# A nanobody at the surface of a Prevotellaceae lysozyme

Target, lysozyme from Prevotellaceae (possibly one domain of the protein): MPKKYRNGITKQEANDLFISDLSVTEEGLRKRVKVPLFQCEFDALVSLLYNAGVDLKAPKLFTHLENKEYQAAAEEFKDIINRGTASEKGLRNRRLKEVDIFNNSNYINN

Starting nanobody, numbered sequentially along the chain: EVQLVESGGGLVQAGGSLRLSCVASGITISGNLLAWYRQPPGNERDWVATIFYSFTMYADSVKGRFTVSRDNAKNTLYLQMNSLEPEDTATYYCWDFKYNIWGQGTLVTVSS

In silico complex, binder last:
């Protein structure tokens, strides 16, 4: 009985999908951003896109990156919080941690 | 040179505990997906646990007994293994997704 499943996914399958999604996110970011990024800036953007979706539009953020306005790009993270939803508070905290990674290489509390 | 080095393996009695370490050099692991795998004697390598920032996931066989964690300041990944069973006997490997690199492994032997 437990050796075969008709539906649902196993923990192994969930882990495989998670890794695949991260790969898609990192590849998508490399295609979208052609300006130089430090490791910490890349990591923060990957965290953002993984959480908010690889298709995240965020035109102000990506326009700032395109113009090498890194500090302004970092400030745009703070607006990606699903305002008015139950997740807003949690996303606000997450974005602040991501900004700290982006600006300061501070991965502490992550 | 980029490498991952596991340590902390050894012989332990069933019901005991061990803490494995995986120290990275030549790369920074802080923002990377990291995982533990194990290869039991004569068997294929099996996934054990994954960590990415605060997100963790565990194979069913180890859930509740093993805890994956990391210390970014020490550039080190950990696996705390509690309530060890003979079936946990394996060589344990750490893996970094971003760079697709493996450690050399550390042997854990759990005796009954």
């Amino acid at each position: 009985m437990p050796k075969k499943y008709r539906n649902g996914i196993t923990k192994q399958e969930a882990n495989d999908l998670f890794i695949s999604d991260l790969s898609v996110t990192e590849e998508g970011l490399r295609k979208r951003v052609k300006v130089p990024l430090f490791q910490c800036e890349f990591d923060a953007l990957v965290s953002l896109l993984y959480n908010a979706g690889v298709d995240l539009k965020a035109p102000k953020l990506f326009t700032h990156l395109e113009n090498k306005e890194y500090q302004a790009a970092a400030e745009e993270f703070k607006d990606i919080i699903n305002r008015g939803t139950a997740s807003e508070k949690g996303l606000r905290n997450r974005r602040l941690k991501e900004v700290d990674i982006f600006n300061n290489s501070n991965y502490i509390n992550n | 040179e980029v490498q991952l080095v596991e340590s902390g393996g050894g012989l332990v009695q069933a019901g005991g505990s061990l803490r494995l370490s995986c120290v990275a050099s030549g790369i920074t692991i802080s923002g990377n997906l990291l995982a533990w795998y194990r290869q039991p004697p004569g068997n294929e390598r099996d996934w054990v646990a994954t960590i990415f920032y605060s997100f963790t996931m565990y194979a069913d066989s180890v859930k509740g007994r093993f805890t994956v964690s990391r210390d970014n300041a020490k550039n080190t990944l950990y696996l705390q293994m509690n309530s060890l069973e003979p079936e946990d006997t394996a060589t344990y490997y750490c893996w970094d997704f971003k760079y697709n690199i493996w450690g050399q492994g550390t042997l854990v032997t759990v005796s009954s």

All structures and outcomes described here are model predictions, not experimental results.

## The CDR1 and CDR2 surface

When Phe52→Ile is introduced into the nanobody, the predicted complex with the target is far weaker. In the starting design, which serves as the parent, this CDR2 ring lies against the target's Phe18 and Leu22. The variant has no reliable bound structure. Isoleucine is also hydrophobic, so the loss suggests that the site needs the broad, flat face of an aromatic ring.

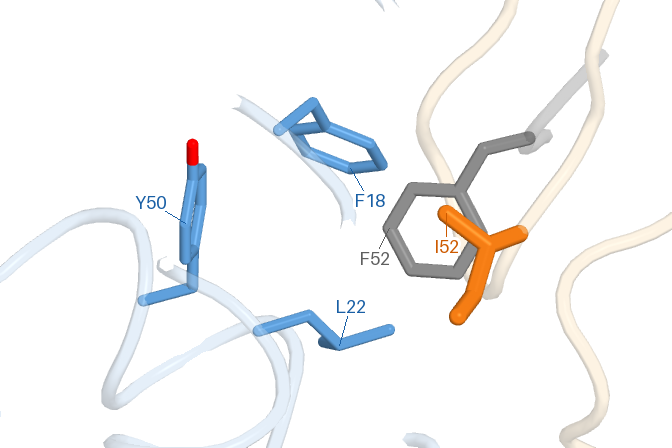
Phe52→Ile near the target's Phe18, Leu22 and Tyr50, with the old side chain gray, the new one orange and target residues blue. Dashes in these pictures mark polar contacts in a single prediction; the text follows the consensus of the predictions, so the two can differ.

Ser30→Gly/Thr50→Ser/Lys98→Pro is expected to weaken the complex greatly. In the parent, Ser30 of CDR1 rests on the target's Tyr107, Thr50 of CDR2 hydrogen-bonds to its Asn15, and Lys98 of CDR3 forms a salt bridge with its Asp43. The model cannot place the variant with confidence. Proline removes a charge and constrains the backbone, making it a plausible cause, but the edits are not separated.

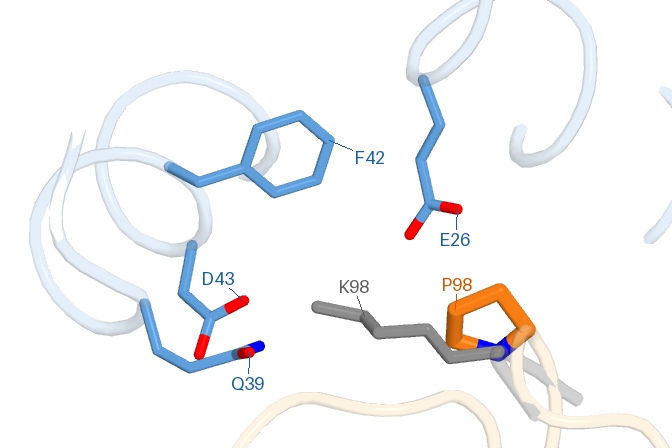
Lys98→Pro, laid onto the parent's pose, near the target's Glu26, Gln39, Phe42 and Asp43.

What Gly31→Tyr does to predicted binding is weaken it sharply. This CDR1 glycine only grazes the target's Asp43 and Tyr107, and with tyrosine no dependable binding mode emerges. The position may have no room for a side chain, or the loop may need a backbone shape that glycine adopts most easily.

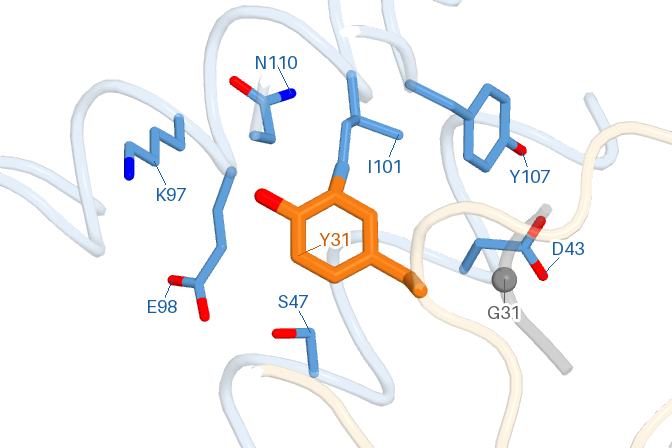
Gly31→Tyr among target residues including Asp43, Ser47, Ile101 and Tyr107.

In silico, Ser30→Ala should raise affinity for the target. Both residues lie against the target's Tyr107, so no new contact explains the gain. A methyl group may simply suit the aromatic neighbor better than a hydroxyl, which is costly to take out of water. This design becomes the parent.

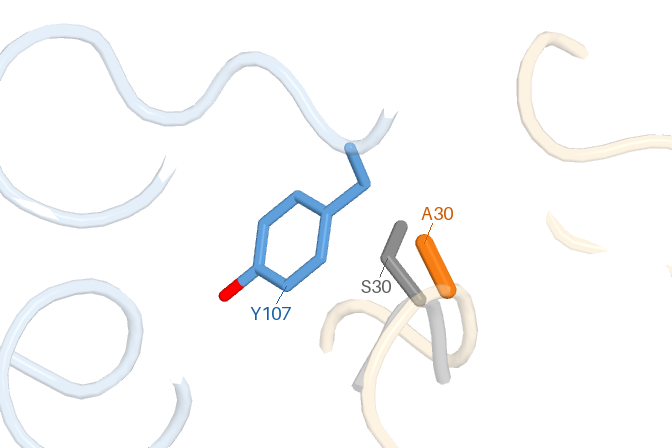
Ser30→Ala beside the target's Tyr107.

## CDR2 and the ends of the target chain

The grip of the Thr28→Gly/Tyr53→Arg/Phe55→Tyr variant on the target is predicted to loosen drastically. In the parent, Thr28 of CDR1 makes a backbone hydrogen bond with the target's Gln39. In CDR2, Tyr53 meets the target's Asn110, and Phe55 its Met1 and Phe18. The variant's placement is uncertain, and the loss could stem from a more flexible CDR1, a charge replacing a ring, or a hydroxyl entering a nonpolar contact.

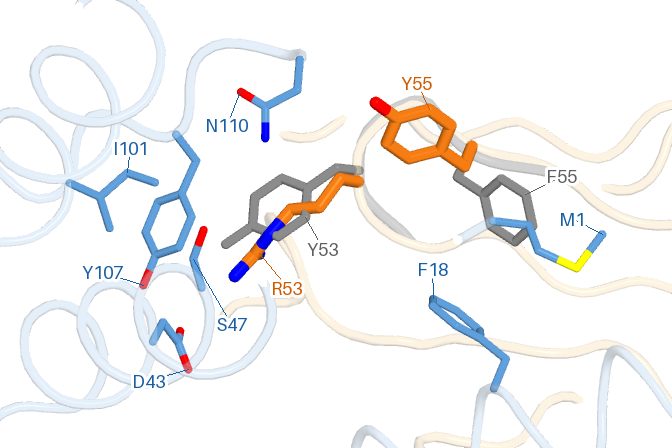
Tyr53→Arg/Phe55→Tyr, laid onto the parent's pose, near the target's Met1, Phe18, Ile101, Tyr107 and Asn110.

Under Ser54→Ile, the modelled interface becomes much weaker. Ser54 only brushes the target's Asn110, and the variant finds no well-defined position on the target. So slight a contact does not explain the loss. A bulky, β-branched residue may distort this part of CDR2 and displace the rings on either side.

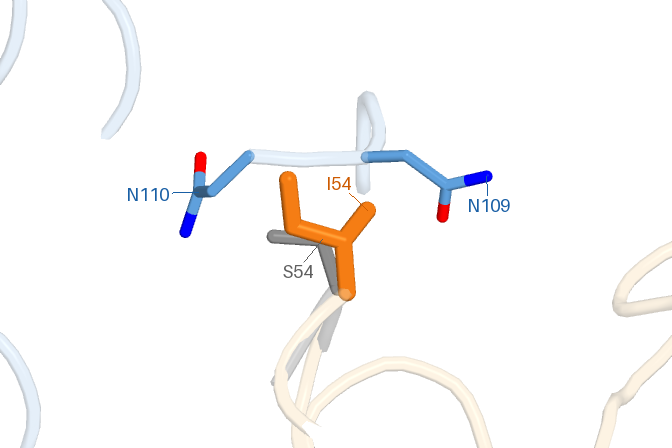
Ser54→Ile, laid onto the parent's pose, beside the target's Asn109 and Asn110.

## The helical face and its borders

When Leu33→Trp/Tyr53→Asn/Tyr99→Val is introduced, the computed complex is weaker. Leu33 of CDR1 sits against the target's Phe18, Ile19 and Leu22, whereas tryptophan leaves Ile19 and reaches the target's Val46 and Tyr50. Asn53 trades the target's Asn110 for Ile101, Tyr107 and a hydrogen bond to the Ile108 backbone. Val99 in CDR3 loses the tyrosine's faint contact with the target's Gln39.

The whole nanobody shifts, perhaps to accommodate the larger ring. Its Thr50 and Phe52 find additional partners, but Thr28, Ala30 and Trp47 lose their contacts with the target's Gln39, Tyr107 and Lys11, respectively. The new contacts apparently do not repay those given up.

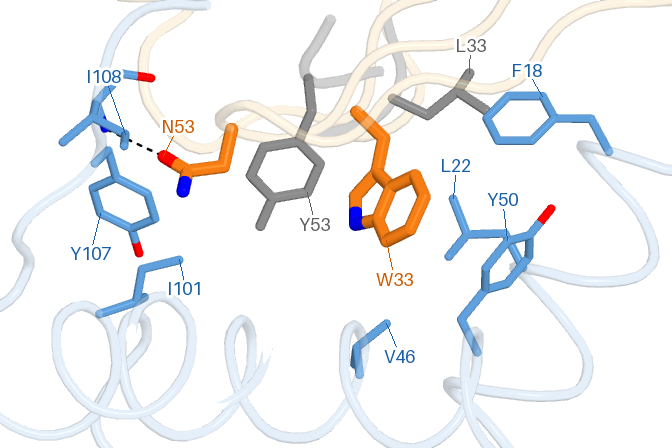
Leu33→Trp/Tyr53→Asn with the target's Phe18, Leu22, Val46, Tyr50, Ile101, Tyr107 and Ile108.

Gly31→Asn/Leu33→Phe/Lys98→Arg is expected to weaken the complex severely. Asn31 leans on the target's Tyr107, and Phe33 keeps the leucine's partners. Arg98 retains the salt bridges that lysine makes in this parent, to the target's Glu26 and Asp43, and also meets Phe42. The nanobody's Trp47 and Tyr53 even gain hydrogen bonds. These contacts do not account for the loss, although strain from the added bulk in CDR1 is possible.

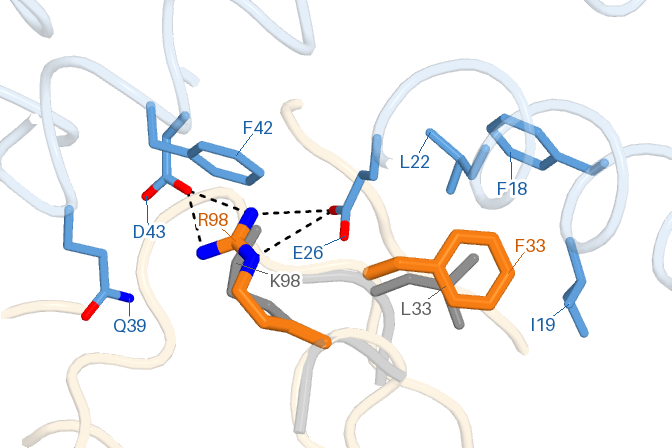
Leu33→Phe/Lys98→Arg with the target's Phe18, Ile19, Leu22, Glu26, Phe42 and Asp43.

What Asn32→Leu does to predicted binding is leave it essentially as is. This CDR1 asparagine skims the target's Gln39 and Asp43, and leucine skims only Gln39. The position seems peripheral enough to accept a polar or a nonpolar side chain. The edit is not kept.

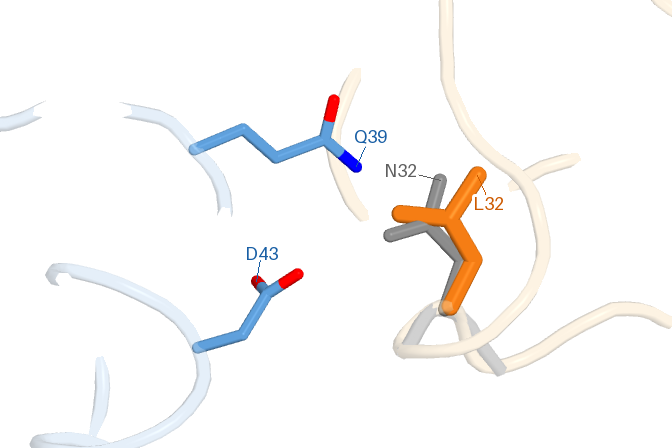
Asn32→Leu near the target's Gln39 and Asp43.

In silico, Met57→Val should lower affinity substantially. Met57 in CDR2 lies across the target's Ala14 and Asn15, and the valine variant yields no trustworthy complex. Methionine is long and flexible enough to follow a helix surface, which short, branched valine probably cannot reach.

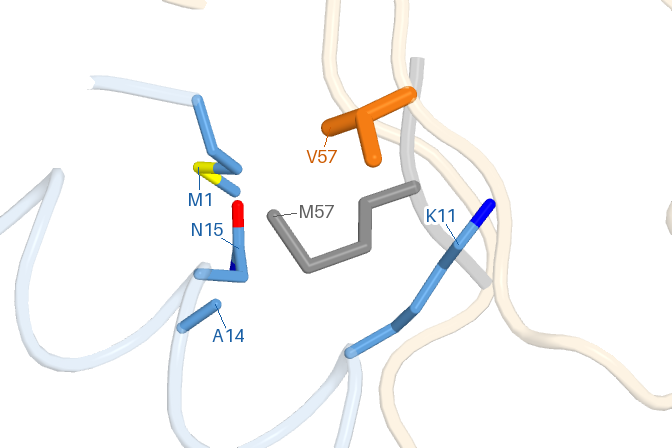
Met57→Val near the target's Met1, Lys11, Ala14 and Asn15.

The grip of the Gly31→Ser variant is predicted to loosen greatly. The light contact of glycine with the target's Asp43 and Tyr107 again gives way to an uncertain binding mode. With serine faring as poorly as tyrosine, and asparagine also part of a much weaker design, this position appears to need glycine itself.

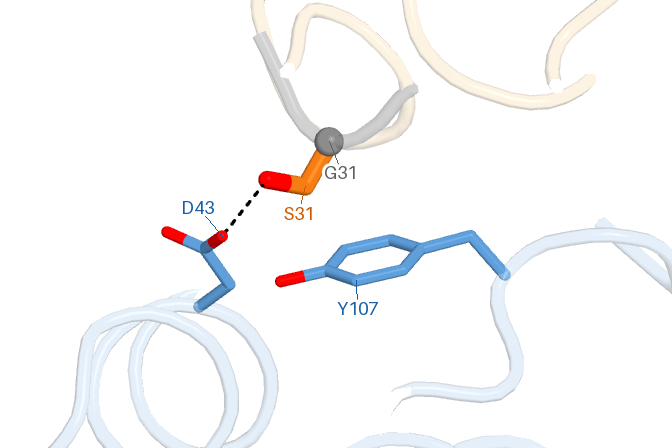
Gly31→Ser near the target's Asp43 and Tyr107.

## CDR3 and the acidic patch

Under Lys98→Arg alone, the modelled interface becomes much stronger. Arginine keeps the salt bridges to the target's Glu26 and Asp43 and adds contact with Phe42. Its broad, flat guanidinium group is probably better at spanning the carboxylates while lying against a ring, enough to outweigh a nearby like charge, the target's Arg30. Elsewhere, the nanobody's Tyr53 gains the target's Tyr107, while Thr28 loses its hydrogen bond.

This design becomes the parent. It also suggests that the earlier loss with Arg98 arose from the accompanying Asn31, Phe33 or both.

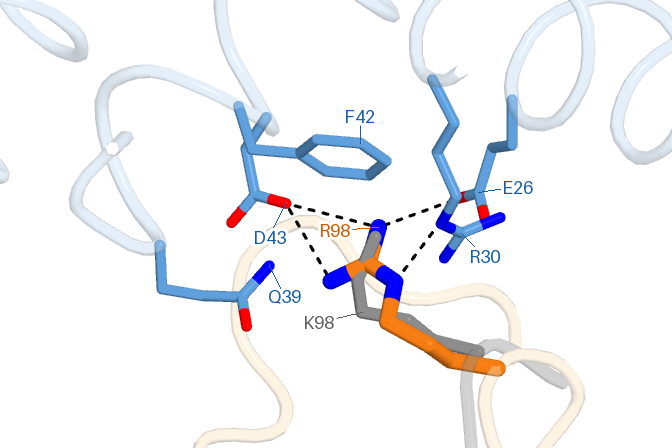
Lys98→Arg among the target's Glu26, Arg30, Gln39, Phe42 and Asp43.

When Phe97→Met is introduced, the predicted complex is about as tight as before. The CDR3 phenylalanine covers the target's Ile19, Leu22, Ser23 and Glu26. Methionine keeps all but Glu26, against which the nanobody's Arg98 now settles, and framework Asp60 gains a salt bridge to the target's Lys11. Hydrophobic bulk seems sufficient here, with or without a ring. The parent retains Phe97.

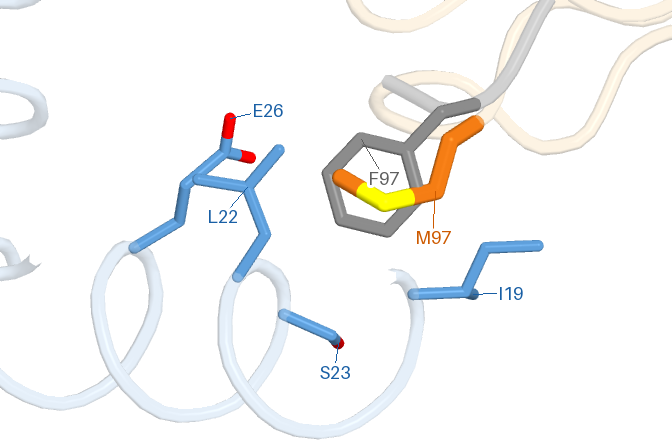
Phe97→Met against the target's Ile19, Leu22, Ser23 and Glu26.

Arg98→His is expected to weaken the complex profoundly. Arginine bridges the target's Glu26 and Asp43 and touches Phe42, whereas the histidine variant cannot be positioned reliably. Histidine is shorter and mostly uncharged at neutral pH. Taken with lysine, arginine and proline, it points to a need for a long, positively charged side chain.

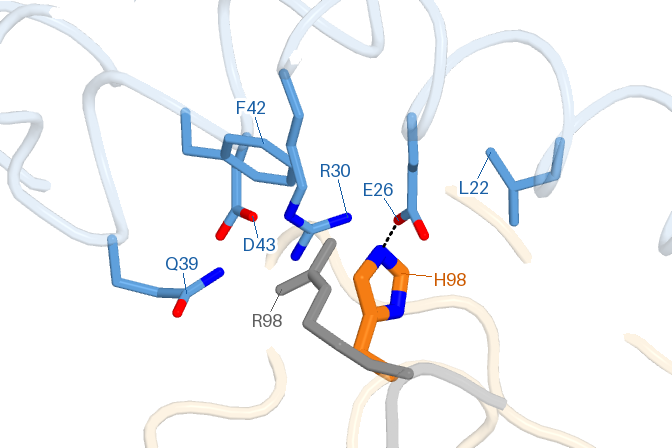
Arg98→His near the target's Glu26, Arg30, Phe42 and Asp43.

## CDR2 around Phe18 and Tyr107

What Asn32→Ile/Phe52→Tyr/Phe55→Leu does to predicted binding is strengthen it. Ile32 lightly touches the target's Gln39 and Asp43, where asparagine has no lasting contact in this parent. Tyr52 keeps a ring against the target's Phe18 and Leu22, and Leu55 stays on Phe18. The nanobody's Met57 exchanges the target's Ala14 for Phe18, Thr28 regains its backbone hydrogen bond to Gln39, and Asp60 meets Lys11.

A better fit around Phe18 may be responsible, although no single edit can be credited. All three are carried into the new parent.

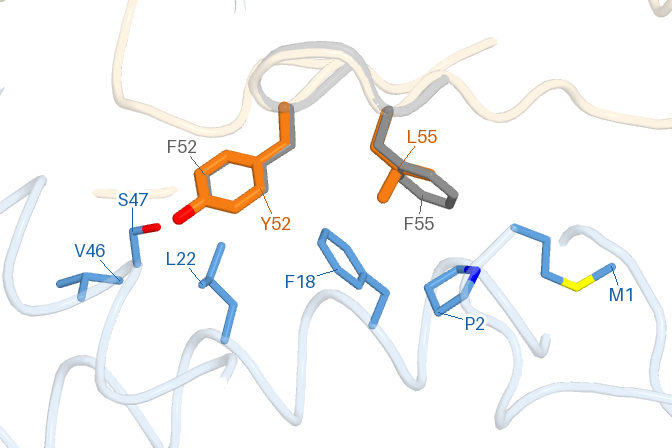
Phe52→Tyr/Phe55→Leu near the target's Met1, Phe18, Leu22, Val46 and Ser47.

In silico, Thr50→Ser/Leu55→Val/Tyr58→Asn should not appreciably alter affinity. Ser50 preserves the hydrogen bond to the target's Asn15, so the hydroxyl appears to be what matters. Val55 loses the target's Phe18, and Asn58 in CDR2, like the tyrosine, only grazes its Lys11. The nanobody's Leu33 loses Ile19, while Met57 gains Ala14 and Arg98 adds packing against Glu26. These changes may be minor or may cancel, and the parent stays.

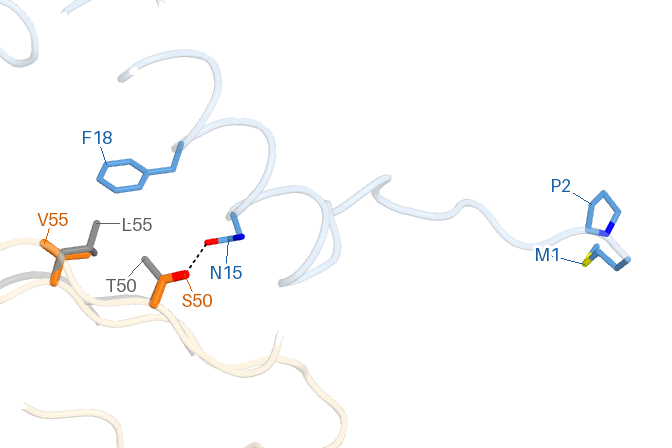
Thr50→Ser/Leu55→Val near the target's Met1, Pro2, Asn15 and Phe18.

The grip of the Tyr53→Ser variant is predicted to loosen dramatically. Tyrosine lies against the target's Ile101 and Tyr107, while serine manages only a glancing contact with Asn110. The large ring probably supplies packing that a small polar group cannot, in keeping with the weaker designs that contain Arg53 or Asn53.

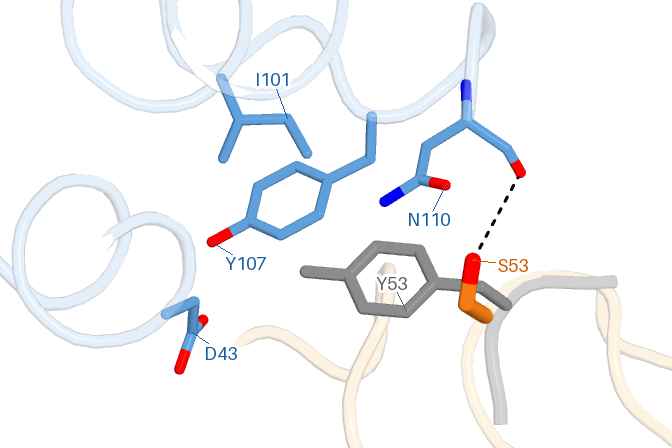
Tyr53→Ser near the target's Asp43, Ile101, Tyr107 and Asn110.

## What the target wants from a binder

The best design carries Ser30→Ala/Asn32→Ile/Phe52→Tyr/Phe55→Leu/Lys98→Arg. It has a confidently modelled interface and is predicted to bind far better than the starting nanobody.

Final sequence: EVQLVESGGGLVQAGGSLRLSCVASGITIAGILLAWYRQPPGNERDWVATIYYSLTMYADSVKGRFTVSRDNAKNTLYLQMNSLEPEDTATYYCWDFRYNIWGQGTLVTVSS

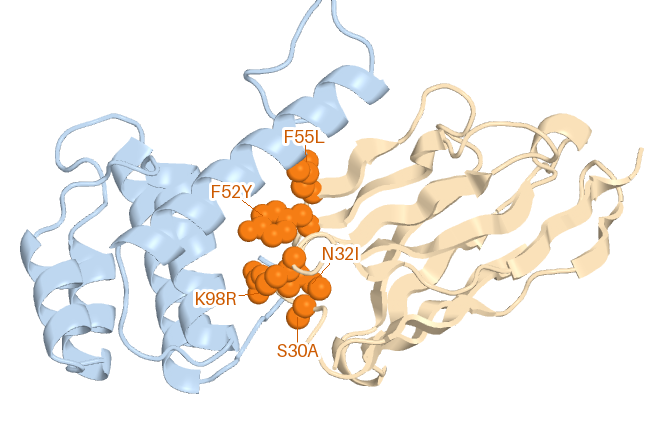
The whole final complex, with the target pale blue, the nanobody pale orange and the side chains that differ from the start as orange spheres.

The predictions favor hydrophobic cover over the target's Phe18, Ile19 and Leu22. The nanobody supplies it with Leu33, an aromatic ring at 52, Trp95 (never varied), and phenylalanine or methionine at 97. Along the same target helix, the predictions favor a hydroxyl at binder position 50 for Asn15, and the reach of methionine at 57.

At the target's Glu26 and Asp43, they favor a long cation at binder position 98, with arginine well ahead of lysine. Around the target's Tyr107, they favor alanine at 30, glycine at 31 and tyrosine at 53. Binder positions 32, 55 and 58 appear more permissive, although 55 and 58 are varied only alongside other edits.

The predictions argue against any side chain at 31, a branched aliphatic residue at 52 or 54, a small polar residue at 53, valine at 57 and loss of the charge at 98. Larger rings at 33 are also suspect, though they are seen only in combinations. Added contacts alone are a poor guide on this target, since designs that gain them can still be predicted to bind less well.